# Antibody Fv variants against a carrier domain-containing protein

The target was a carrier domain-containing protein from the Terrabacteria group.

Target sequence, possibly a single domain: MSLLARVTFCLCSQFMGSQSMSSVLDRITQLIDENLEVDGQPLGRPLDIDINIADAGVPSGDIIAFWKLVNEEFGIEISGEDFAELLTVRSLIKYLETHAG

Starting VH and VL, each numbered sequentially: VH: EVQLQESGPSLVKPSQTLSLTCSVTGDSVTSYHRSWIRKFPGNKLEYMGYISPKGVTKYHPSLKSRISITRDTSKNQYYLQLNSVTTEDTATYYCARHPFDYWGQGTSVTVSS VL: DIVLTQSPATLSVTPGDSVSLSCRASQSIQTILHWYQQKSHESPRLLIKYASELESGIPSRFSGSGSGTDFTLSINSVETEDFGMYFCQQTYKFPFTFGGGTKLEIK

Backbone model:
């Protein structure tokens, strides 16, 4: 591997890794990828942000577990009642961008 | 190590404004929901409200006309302001962070003439 | 507002006894119920989150169960440091509310 390629990869990895993990979209996408599936299959890439995770078939117990992970990840407490109205990825991202970042 | 510490007056006269400070060390005041909770005589706890990482507030409906929660990120502090107090506001006041794993020690406030 | 009713109000036990404390919600809160301990002159301490998840650093003699409207905190073999107040809290619907507490005291 050339010195230029190694330097470029190292700088890009340091910058992109730390700062790309700060966007709400990236953080939610990663939580979804790691924690939600339907019939043993992930919800797909690219993630359709208009997907309603309950309508897609995610079991209710897994939705509750996801909600707890979202609260923990963002340091907030979305009430259970409010979260039930944030089941599209778009609505959840919008809420988090407004309240947490 | 994360610590929260309440400070403010222990005695306030009726109709005045109660002002309390929560000083945060060990993390950033903007990293979590920051809450105020109070415990009345007789061990009744009331969740008063919070300020979110981006500064959005939410208040108990019974307090909404009188309460303000604010912060100063440069001092790593957040504040409770409760206007027009009555003797019914006599309580121990706590600051806490979500998920309620860290609480301050509490500060006792008496509202009396 | 969602009312949480704790019973009994006072529970007198000998160290080594096993006990159960009840918290009942006025409407379903699913599993979104947390338990706290508060000893005299101390701040509340989180024990159990989301009905059954033991908080890090809490002894395994504490456990929680329940869903919907009926919740239980269990203490297997009470130790002398366990005496104090126990509160439940719901974060299902704002305003978040606490139960009236159960006092665990030495017999």
């Amino acid at each position: 591997m050339s010195l230029l390629a190694r330097v470029t990869f190292c700088l890009c990895s340091q910058f992109m890794g730390s700062q790309s993990m700060s966007s709400v979209l990236d953080r939610i996408t990663q939580l979804i990828d790691e924690n939600l599936e339907v019939d043993g299959q992930p919800l797909g890439r690219p993630l359709d942000i208009d997907i309603n995770i309950a309508d897609a078939g995610v079991p209710s117990g897994d939705i509750i577990a996801f909600w707890k992970l979202v609260n923990e990840e963002f340091g907030i407490e979305i009430s259970g009642e409010d979260f039930a109205e944030l089941l599209t990825v778009r609505s959840l991202i919008k809420y988090l961008e407004t309240h947490a970042g | 190590e994360v610590q929260l510490q309440e400070s403010g007056p222990s005695l306030v006269k009726p109709s005045q404004t109660l002002s309390l400070t929560c000083s945060v060390t060990g993390d950033s005041v903007t990293s979590y929901h920051r809450s105020w909770i109070r415990k009345f005589p007789g061990n009744k706890l009331e969740y008063m409200g919070y300020i979110s990482p981006k500064g959005v507030t939410k208040y108990h409906p019974s307090l909404k006309s009188r309460i303000s929660i604010t912060r100063d990120t440069s001092k790593n502090q957040y504040y409770l302001q409760l206007n027009s107090v009555t003797t019914e506001d006599t309580a121990t006041y706590y600051c806490a962070r979500h998920p309620f794993d860290y609480w301050g020690q509490g500060t006792s406030v008496t509202v009396s003439s | 507002d969602i009312v949480l009713t704790q019973s009994p109000a006072t529970l007198s036990v000998t160290p080594g006894d096993s006990v159960s404390l009840s918290c009942r919600a006025s409407q379903s809160i699913q599993t979104i119920l947390h338990w706290y301990q508060q000893k005299s002159h101390e701040s509340p301490r989180l024990l159990i989150k989301y009905a059954s998840e033991l908080e890090s650093g809490i002894p395994s003699r504490f456990s929680g169960s329940g869903s919907g409207t009926d919740f239980t905190l269990s203490i297997n073999s009470v130790e002398t440091e366990d005496f104090g107040m126990y509160f439940c809290q719901q974060t299902y619907k704002f305003p978040f509310t606490f139960g009236g507490g159960t006092k665990l005291e030495i017999k």

Every structure and binding outcome described here came from computational prediction, and none was measured.

## Round 1

The first variant carried isoleucine in place of VH Val56, tryptophan in place of VL Gln30 and isoleucine in place of VL Thr91. The valine lay against target Thr98 and His99, the glutamine grazed target Ile64, and the threonine hydrogen-bonded to target Glu77 and, through its backbone, Gly80.

Predicted binding went down. VH Ile56 kept the same partners and VL Trp30 rested on target Ile64, but VL Ile91 lost the bond to target Glu77, and VH His98 left target Gly75 and Ile76. These losses may have outweighed the added packing.

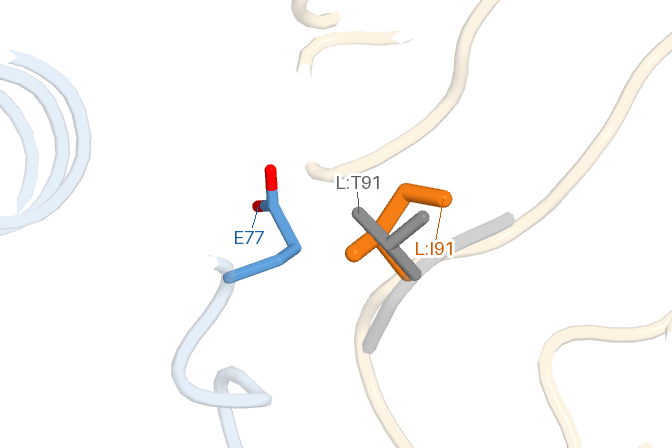
Isoleucine (orange) in place of VL Thr91 (gray), with target Glu77 (blue). Throughout, dashed lines are the polar contacts of just the one model drawn; the text goes by what most predictions agree on, which may be fewer bonds.

## Round 2

Threonine was tried in place of VH His33 in CDR-H1. The histidine lay along target Ile76 and Glu77 and hydrogen-bonded to the target backbone at Gly75 and Glu77.

Modelled engagement faded sharply against the baseline, still the starting design. No reliable bound arrangement emerged, perhaps because threonine could not reproduce the ring's combination of flat packing and hydrogen bonding.

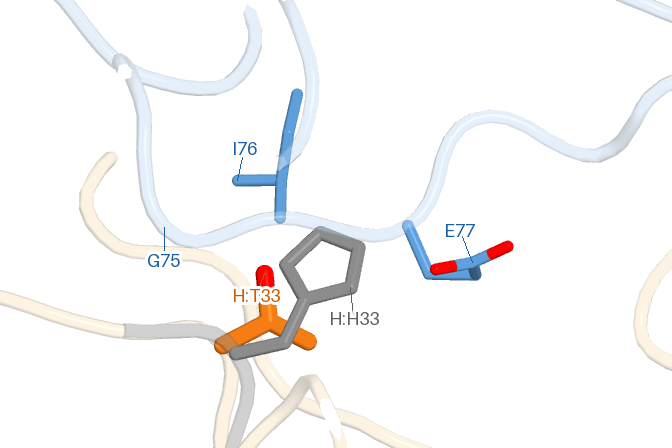
Threonine in place of VH His33, overlaid on the baseline pose with target Gly75, Ile76 and Glu77.

## Round 3

Phenylalanine was put in place of VL Tyr92, a CDR-L3 residue that rested on target Gly80 and Glu81 and formed backbone hydrogen bonds with both.

Following this change, the target was expected to be bound far worse than by the baseline. The binder could not be placed with confidence. Only a hydroxyl had been removed, and the tyrosine's contacts did not explain so large an effect.

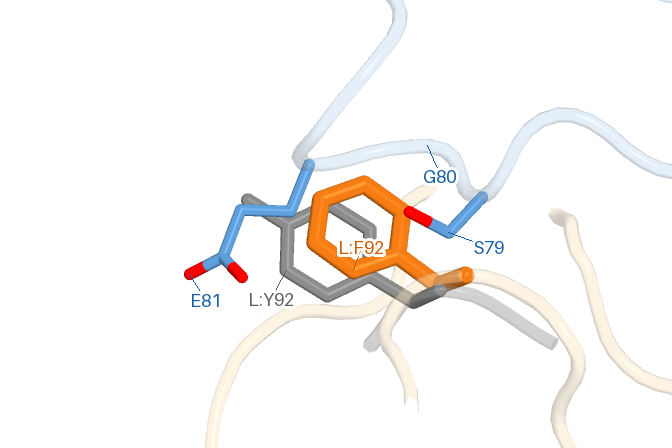
Phenylalanine in place of VL Tyr92, overlaid on the baseline pose with target Ser79, Gly80 and Glu81.

## Round 4

This round combined methionine in place of VH Pro99 (CDR-H3) with lysine in place of VL Phe94 (CDR-L3). The proline had no consistent target contact, and the phenylalanine only brushed target Ser79.

The variant showed improved predicted binding and became the baseline. VL Lys94 formed a salt bridge with target Asp82, taking over from VH Lys58. VH Met99 grazed target Glu77, to which VH His98 lost its hydrogen bond. A better-placed charge or a loop freed from proline could have accounted for the gain.

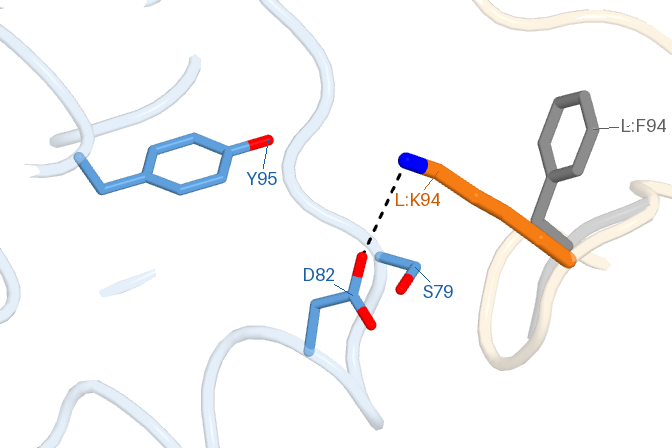
Lysine in place of VL Phe94, with target Ser79, Asp82 and Tyr95.

## Round 5

The changes were tyrosine in place of VH His33, phenylalanine in place of VL Tyr92 and phenylalanine in place of VL Lys94. The old residues contacted target Gly75 to Glu77, Gly80 and Glu81, and Asp82, respectively.

Computed binding went down steeply, and no dependable complex was obtained. Tyrosine may have been too bulky for the histidine's site, but the VL Tyr92 change had already been damaging alone.

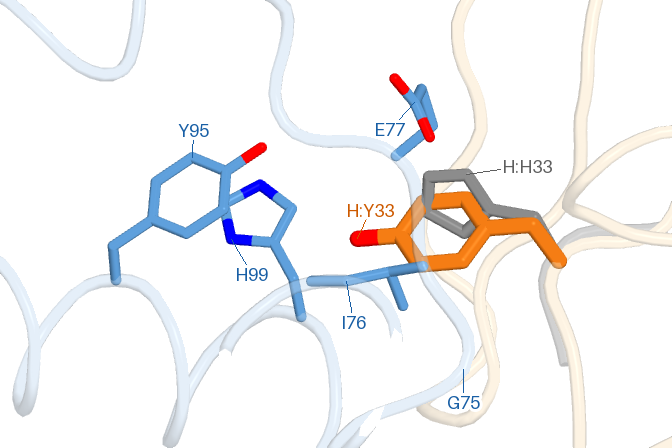
Tyrosine in place of VH His33, overlaid on the baseline pose with target Gly75 to Glu77, Tyr95 and His99.

## Round 6

Aspartate was introduced in place of VH His33, glycine in place of VH Met99 and phenylalanine in place of VL Lys94. The histidine held target Gly75 to Glu77, the methionine skimmed target Glu77, and the lysine paired with target Asp82.

Predicted engagement fell far below the baseline, leaving the binding mode unresolved. Adding a negative charge while removing a positive one probably suited this acidic stretch poorly, and glycine may have loosened CDR-H3.

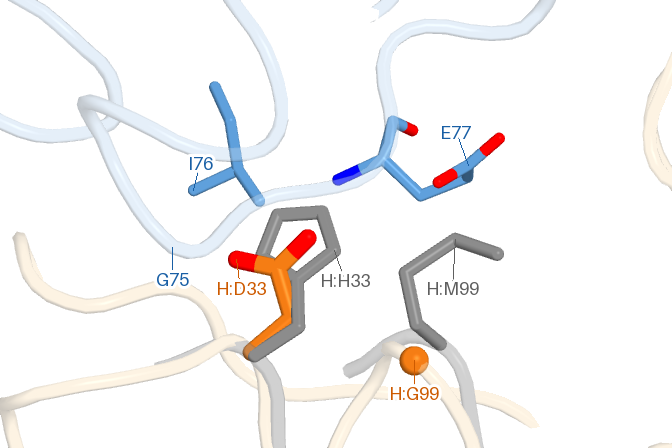
Aspartate in place of VH His33 and glycine in place of VH Met99, overlaid on the baseline pose with target Gly75 to Glu77.

## Round 7

Arginine was tested in place of VL Tyr50 in CDR-L2, whose ring lay against target Trp67 and Lys68.

After this change, the target was predicted to be held much more weakly, with no trustworthy placement of the binder. Arginine plausibly gave up aromatic packing while bringing a positive charge close to target Lys68.

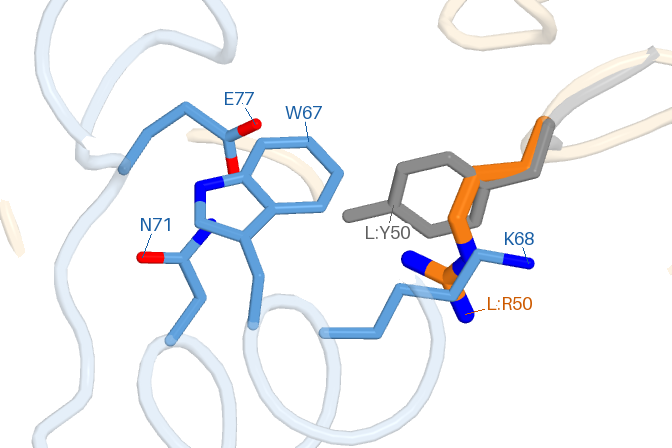
Arginine in place of VL Tyr50, overlaid on the baseline pose with target Trp67, Lys68, Asn71 and Glu77.

## Round 8

Valine was used in place of both VL Gln30, which grazed target Ile64, and VL Lys94, which formed the salt bridge with target Asp82.

The variant showed essentially unchanged binding in the prediction, and the baseline was kept. VL Val30 and VL Val94 made only marginal contact with target Ile64 and Ser79, respectively. The salt bridge therefore seemed dispensable, unless the two changes offset each other.

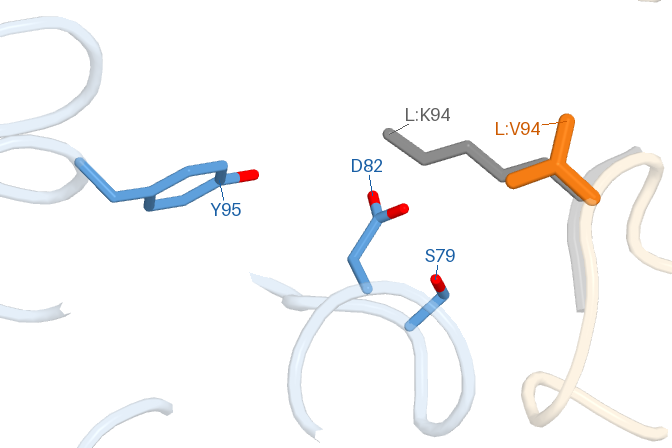
Valine in place of VL Lys94, with target Ser79, Asp82 and Tyr95.

## Round 9

This variant had phenylalanine in place of both VH Tyr32 and VH Pro53, and serine in place of VL Thr91. The tyrosine touched target Gly75, the proline sat against target Ile76 and Ala100, and the threonine bonded to target Glu77 and Gly80.

Predicted binding dropped heavily, and the complex was too uncertain to assign contacts. A large ring replacing the compact proline may have disturbed CDR-H2, although that change was not isolated.

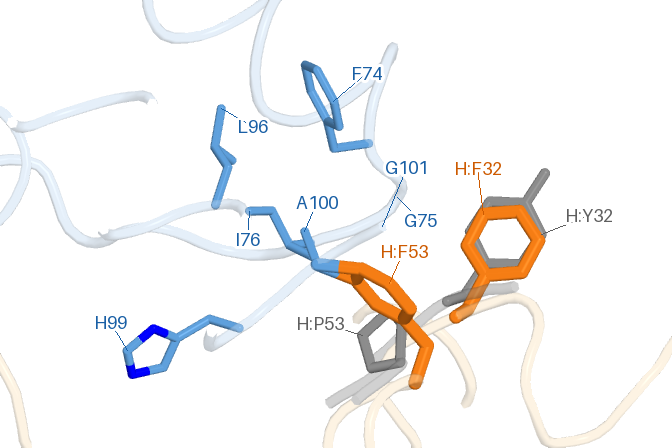
Phenylalanine in place of VH Pro53 and VH Tyr32, with target residues including Gly75, Ile76, His99 and Ala100.

## Round 10

Glycine in place of VH His33 was paired with asparagine in place of VL Lys93. The histidine ran along target Gly75 to Glu77, and the lysine leaned on target Glu81.

Computed engagement weakened greatly, without a well-defined bound structure. Every variant lacking VH His33 had now fared similarly, whether the substitute was small, acidic or aromatic, which suggested a specific need for histidine.

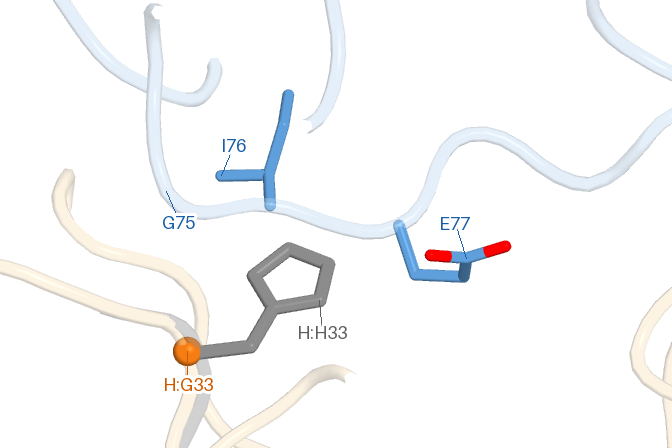
Glycine in place of VH His33, overlaid on the baseline pose with target Gly75, Ile76 and Glu77.

## Round 11

Glycine was tried in place of VL Ile32, a CDR-L1 residue that pressed against target Trp67.

Following this change, the target was expected to be bound better, and the variant became the baseline. The glycine scarcely reached target Trp67, but VL Gln30 settled onto target Ile64 and VL Tyr50 gained a hydrogen bond to target Asn71. VH Val56 lost contact with target Thr98. Removing the branched side chain may have let neighbouring VL residues approach the target helix.

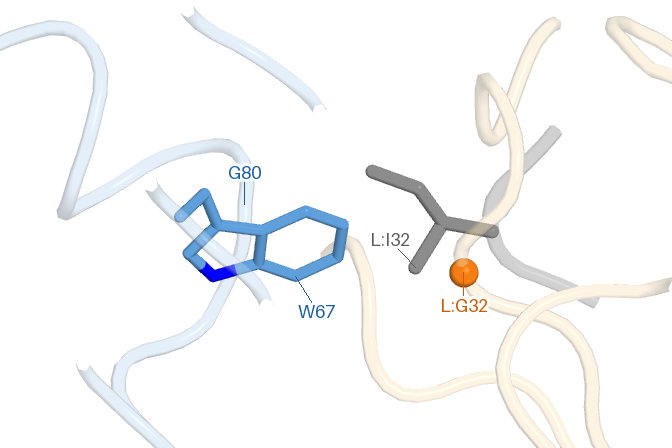
Glycine in place of VL Ile32, with target Trp67 and Gly80.

## Round 12

Isoleucine in place of VL Thr91 was examined alone. The threonine touched and hydrogen-bonded to target Glu77, and its backbone bonded to target Gly80.

The variant showed reduced predicted binding and was set aside. Isoleucine kept the backbone bond and lay against target Trp67 and Glu77, but had no hydroxyl for the carboxylate, while VL Gln30 slipped off target Ile64. Depriving the acid of a polar partner probably cost more than the packing returned.

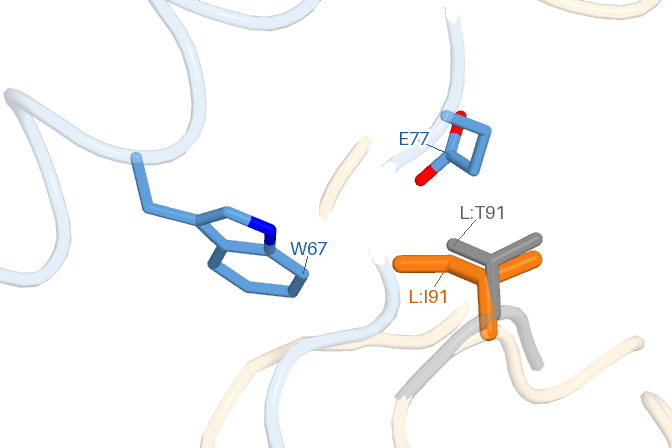
Isoleucine in place of VL Thr91, with target Trp67 and Glu77.

## Round 13

VL received tryptophan in place of Gln30, phenylalanine in place of Tyr92 and glutamine in place of Lys93. The old residues had respectively touched target Ile64, bonded to the backbone of target Gly80 and Glu81, and formed a salt bridge with target Glu81.

Predicted binding went up, and all three changes entered the baseline. VL Trp30 spread across target Ile64, Trp67, Gly80 and Ala84, VL Phe92 preserved the tyrosine's contacts, and VL Gln93 hydrogen-bonded to target Glu81.

The broad indole contact was a plausible but unisolated contributor. In round 1 it had reached only target Ile64, so VL Gly32 may have made room. The tolerance of VL Phe92, so costly in round 3, also pointed to context.

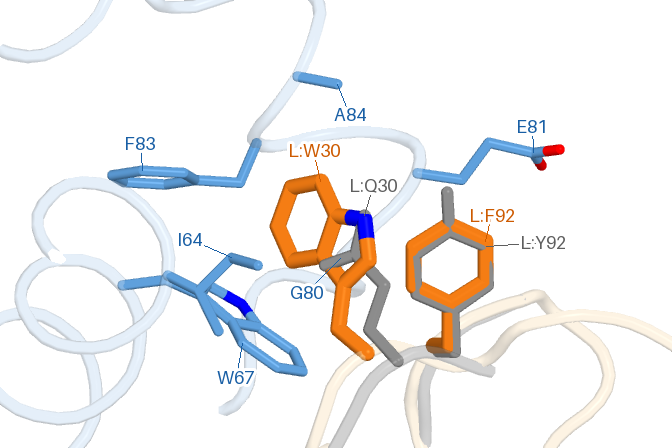
Phenylalanine in place of VL Tyr92 and tryptophan in place of VL Gln30, with target Ile64, Trp67, Gly80, Glu81, Phe83 and Ala84.

## Round 14

The changes were arginine in place of VH Phe100, glutamate in place of VL Thr31 and isoleucine in place of VL Thr91. The CDR-H3 phenylalanine had no stable target contact, VL Thr31 touched target Ile64, and VL Thr91 still bonded to target Glu77 and Gly80.

Modelled engagement intensified, making this the new baseline. Salt bridges joined VH Arg100 to target Glu77 and VL Glu31 to target Lys68, while VL Ile91 lay against target Trp67 and Glu77. Target Glu77 gained a hydrogen bond from VL His34 and lost those from VL Thr91, VL Tyr50 and VH His98, the last of which now reached target Asn71 and Glu72. The acid's new partners may have made the threonine hydroxyl unnecessary, unlike in rounds 1 and 12.

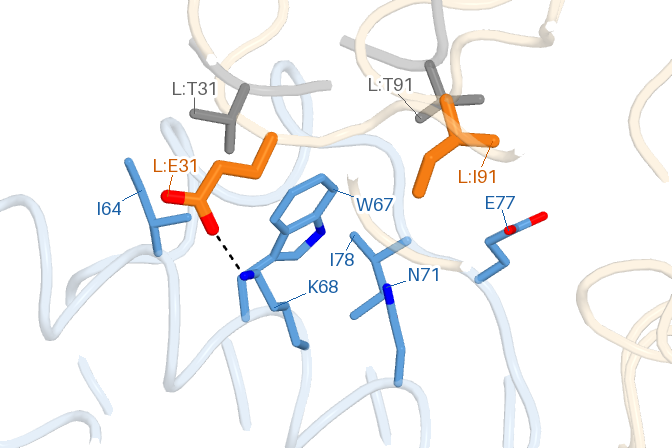
Isoleucine in place of VL Thr91 and glutamate in place of VL Thr31, with target residues including Ile64, Trp67, Lys68 and Glu77.

## Round 15

Tryptophan was put in place of VH Arg100, the salt-bridge partner of target Glu77.

With this change, the target was predicted to be bound worse than by the baseline. Tryptophan touched target Glu77 without balancing its charge, and the hydrogen bond from VL His34 also disappeared. The position appeared to benefit from positive charge more than bulk.

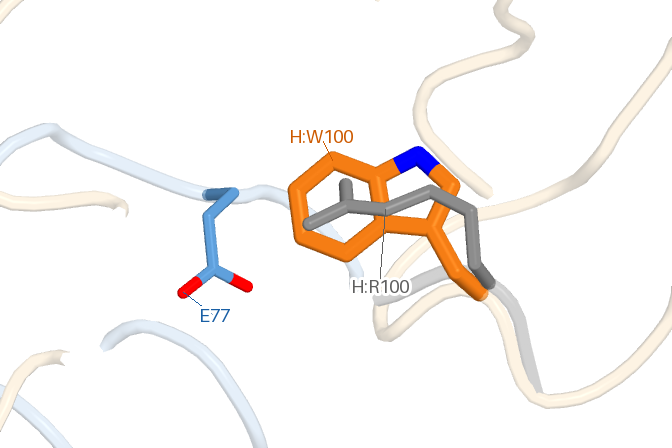
Tryptophan in place of VH Arg100, with target Glu77.

## Round 16

Valine in place of VH Ser52 was combined with isoleucine in place of VL Tyr50. The serine hydrogen-bonded to the backbone of target His99, and the tyrosine covered target Trp67 and Lys68 while bonding to Asn71.

The variant showed greatly reduced computed binding. VH Val52 hardly met target His99, and VL Ile50 kept the packing but lost the bond to target Asn71. Several other packing contacts also lapsed. Losing both hydroxyls was a likely cause, though their shares could not be separated.

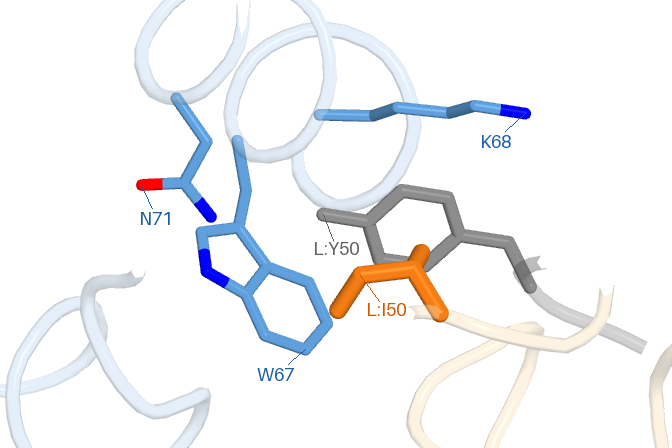
Isoleucine in place of VL Tyr50, with target Trp67, Lys68 and Asn71.

## Round 17

Serine was tested in place of VL Phe92, which covered target Gly80 and Glu81 and bonded to their backbone.

Predicted binding went down, and the baseline stood. The backbone bonds survived, but the packing vanished and VL Gln93 lost its hold on target Glu81. The ring probably both covered the target surface and positioned its neighbour.

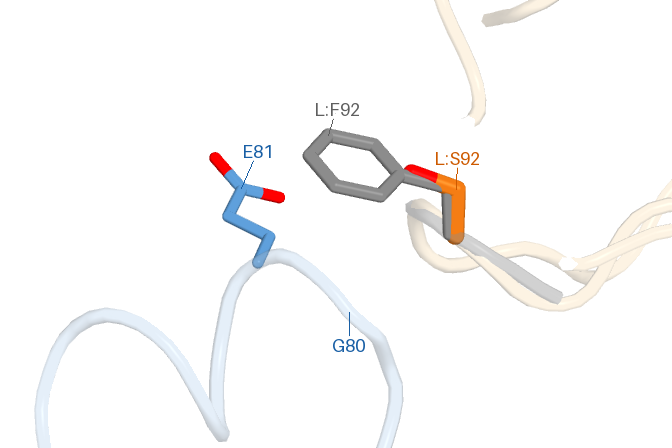
Serine in place of VL Phe92, with target Gly80 and Glu81.

## Final design and target preferences

The round 14 design was the best overall, with a confidently modelled interface and far better predicted binding than the start. It carried forward Met99 and Arg100 in VH, and Trp30, Glu31, Gly32, Ile91, Phe92, Gln93 and Lys94 in VL.

Final sequences: VH: EVQLQESGPSLVKPSQTLSLTCSVTGDSVTSYHRSWIRKFPGNKLEYMGYISPKGVTKYHPSLKSRISITRDTSKNQYYLQLNSVTTEDTATYYCARHMRDYWGQGTSVTVSS VL: DIVLTQSPATLSVTPGDSVSLSCRASQSIWEGLHWYQQKSHESPRLLIKYASELESGIPSRFSGSGSGTDFTLSINSVETEDFGMYFCQQIFQKPFTFGGGTKLEIK

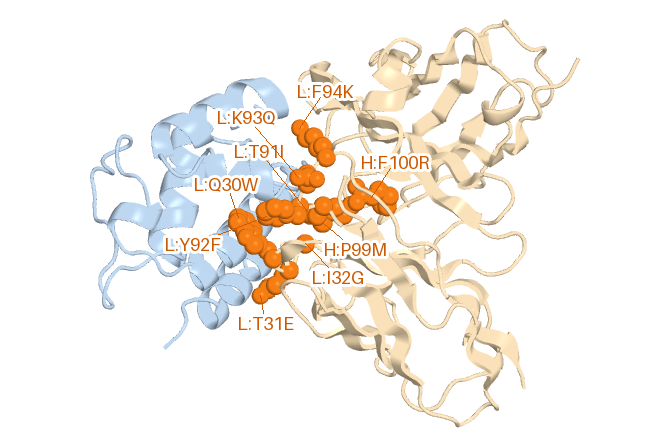
The final complex, with the target pale blue, the binder pale orange and side chains that differ from the start as orange spheres.

The predictions favored a binder built around target Gly75 to Glu77, with VH His33 along the backbone and a positive side chain, VH Arg100, at the carboxylate. Against the target helix bearing Ile64, Trp67 and Lys68, they favored a large aromatic at VL 30, an acid at VL 31, glycine at VL 32 and tyrosine at VL 50, although the first two arrived only alongside other changes. Target Gly80 and Glu81 were best matched by an aromatic ring at VL 92, and the target's C-terminal end by compact VH Ser52 and Pro53. Lysine at VL 94 appeared optional.

The predictions argued against replacing VH His33, putting arginine at VL 50, shrinking VL 92 to serine, or making VH 52 and VL 50 aliphatic together. Isoleucine at VL 91 was best avoided unless target Glu77 gained other polar partners.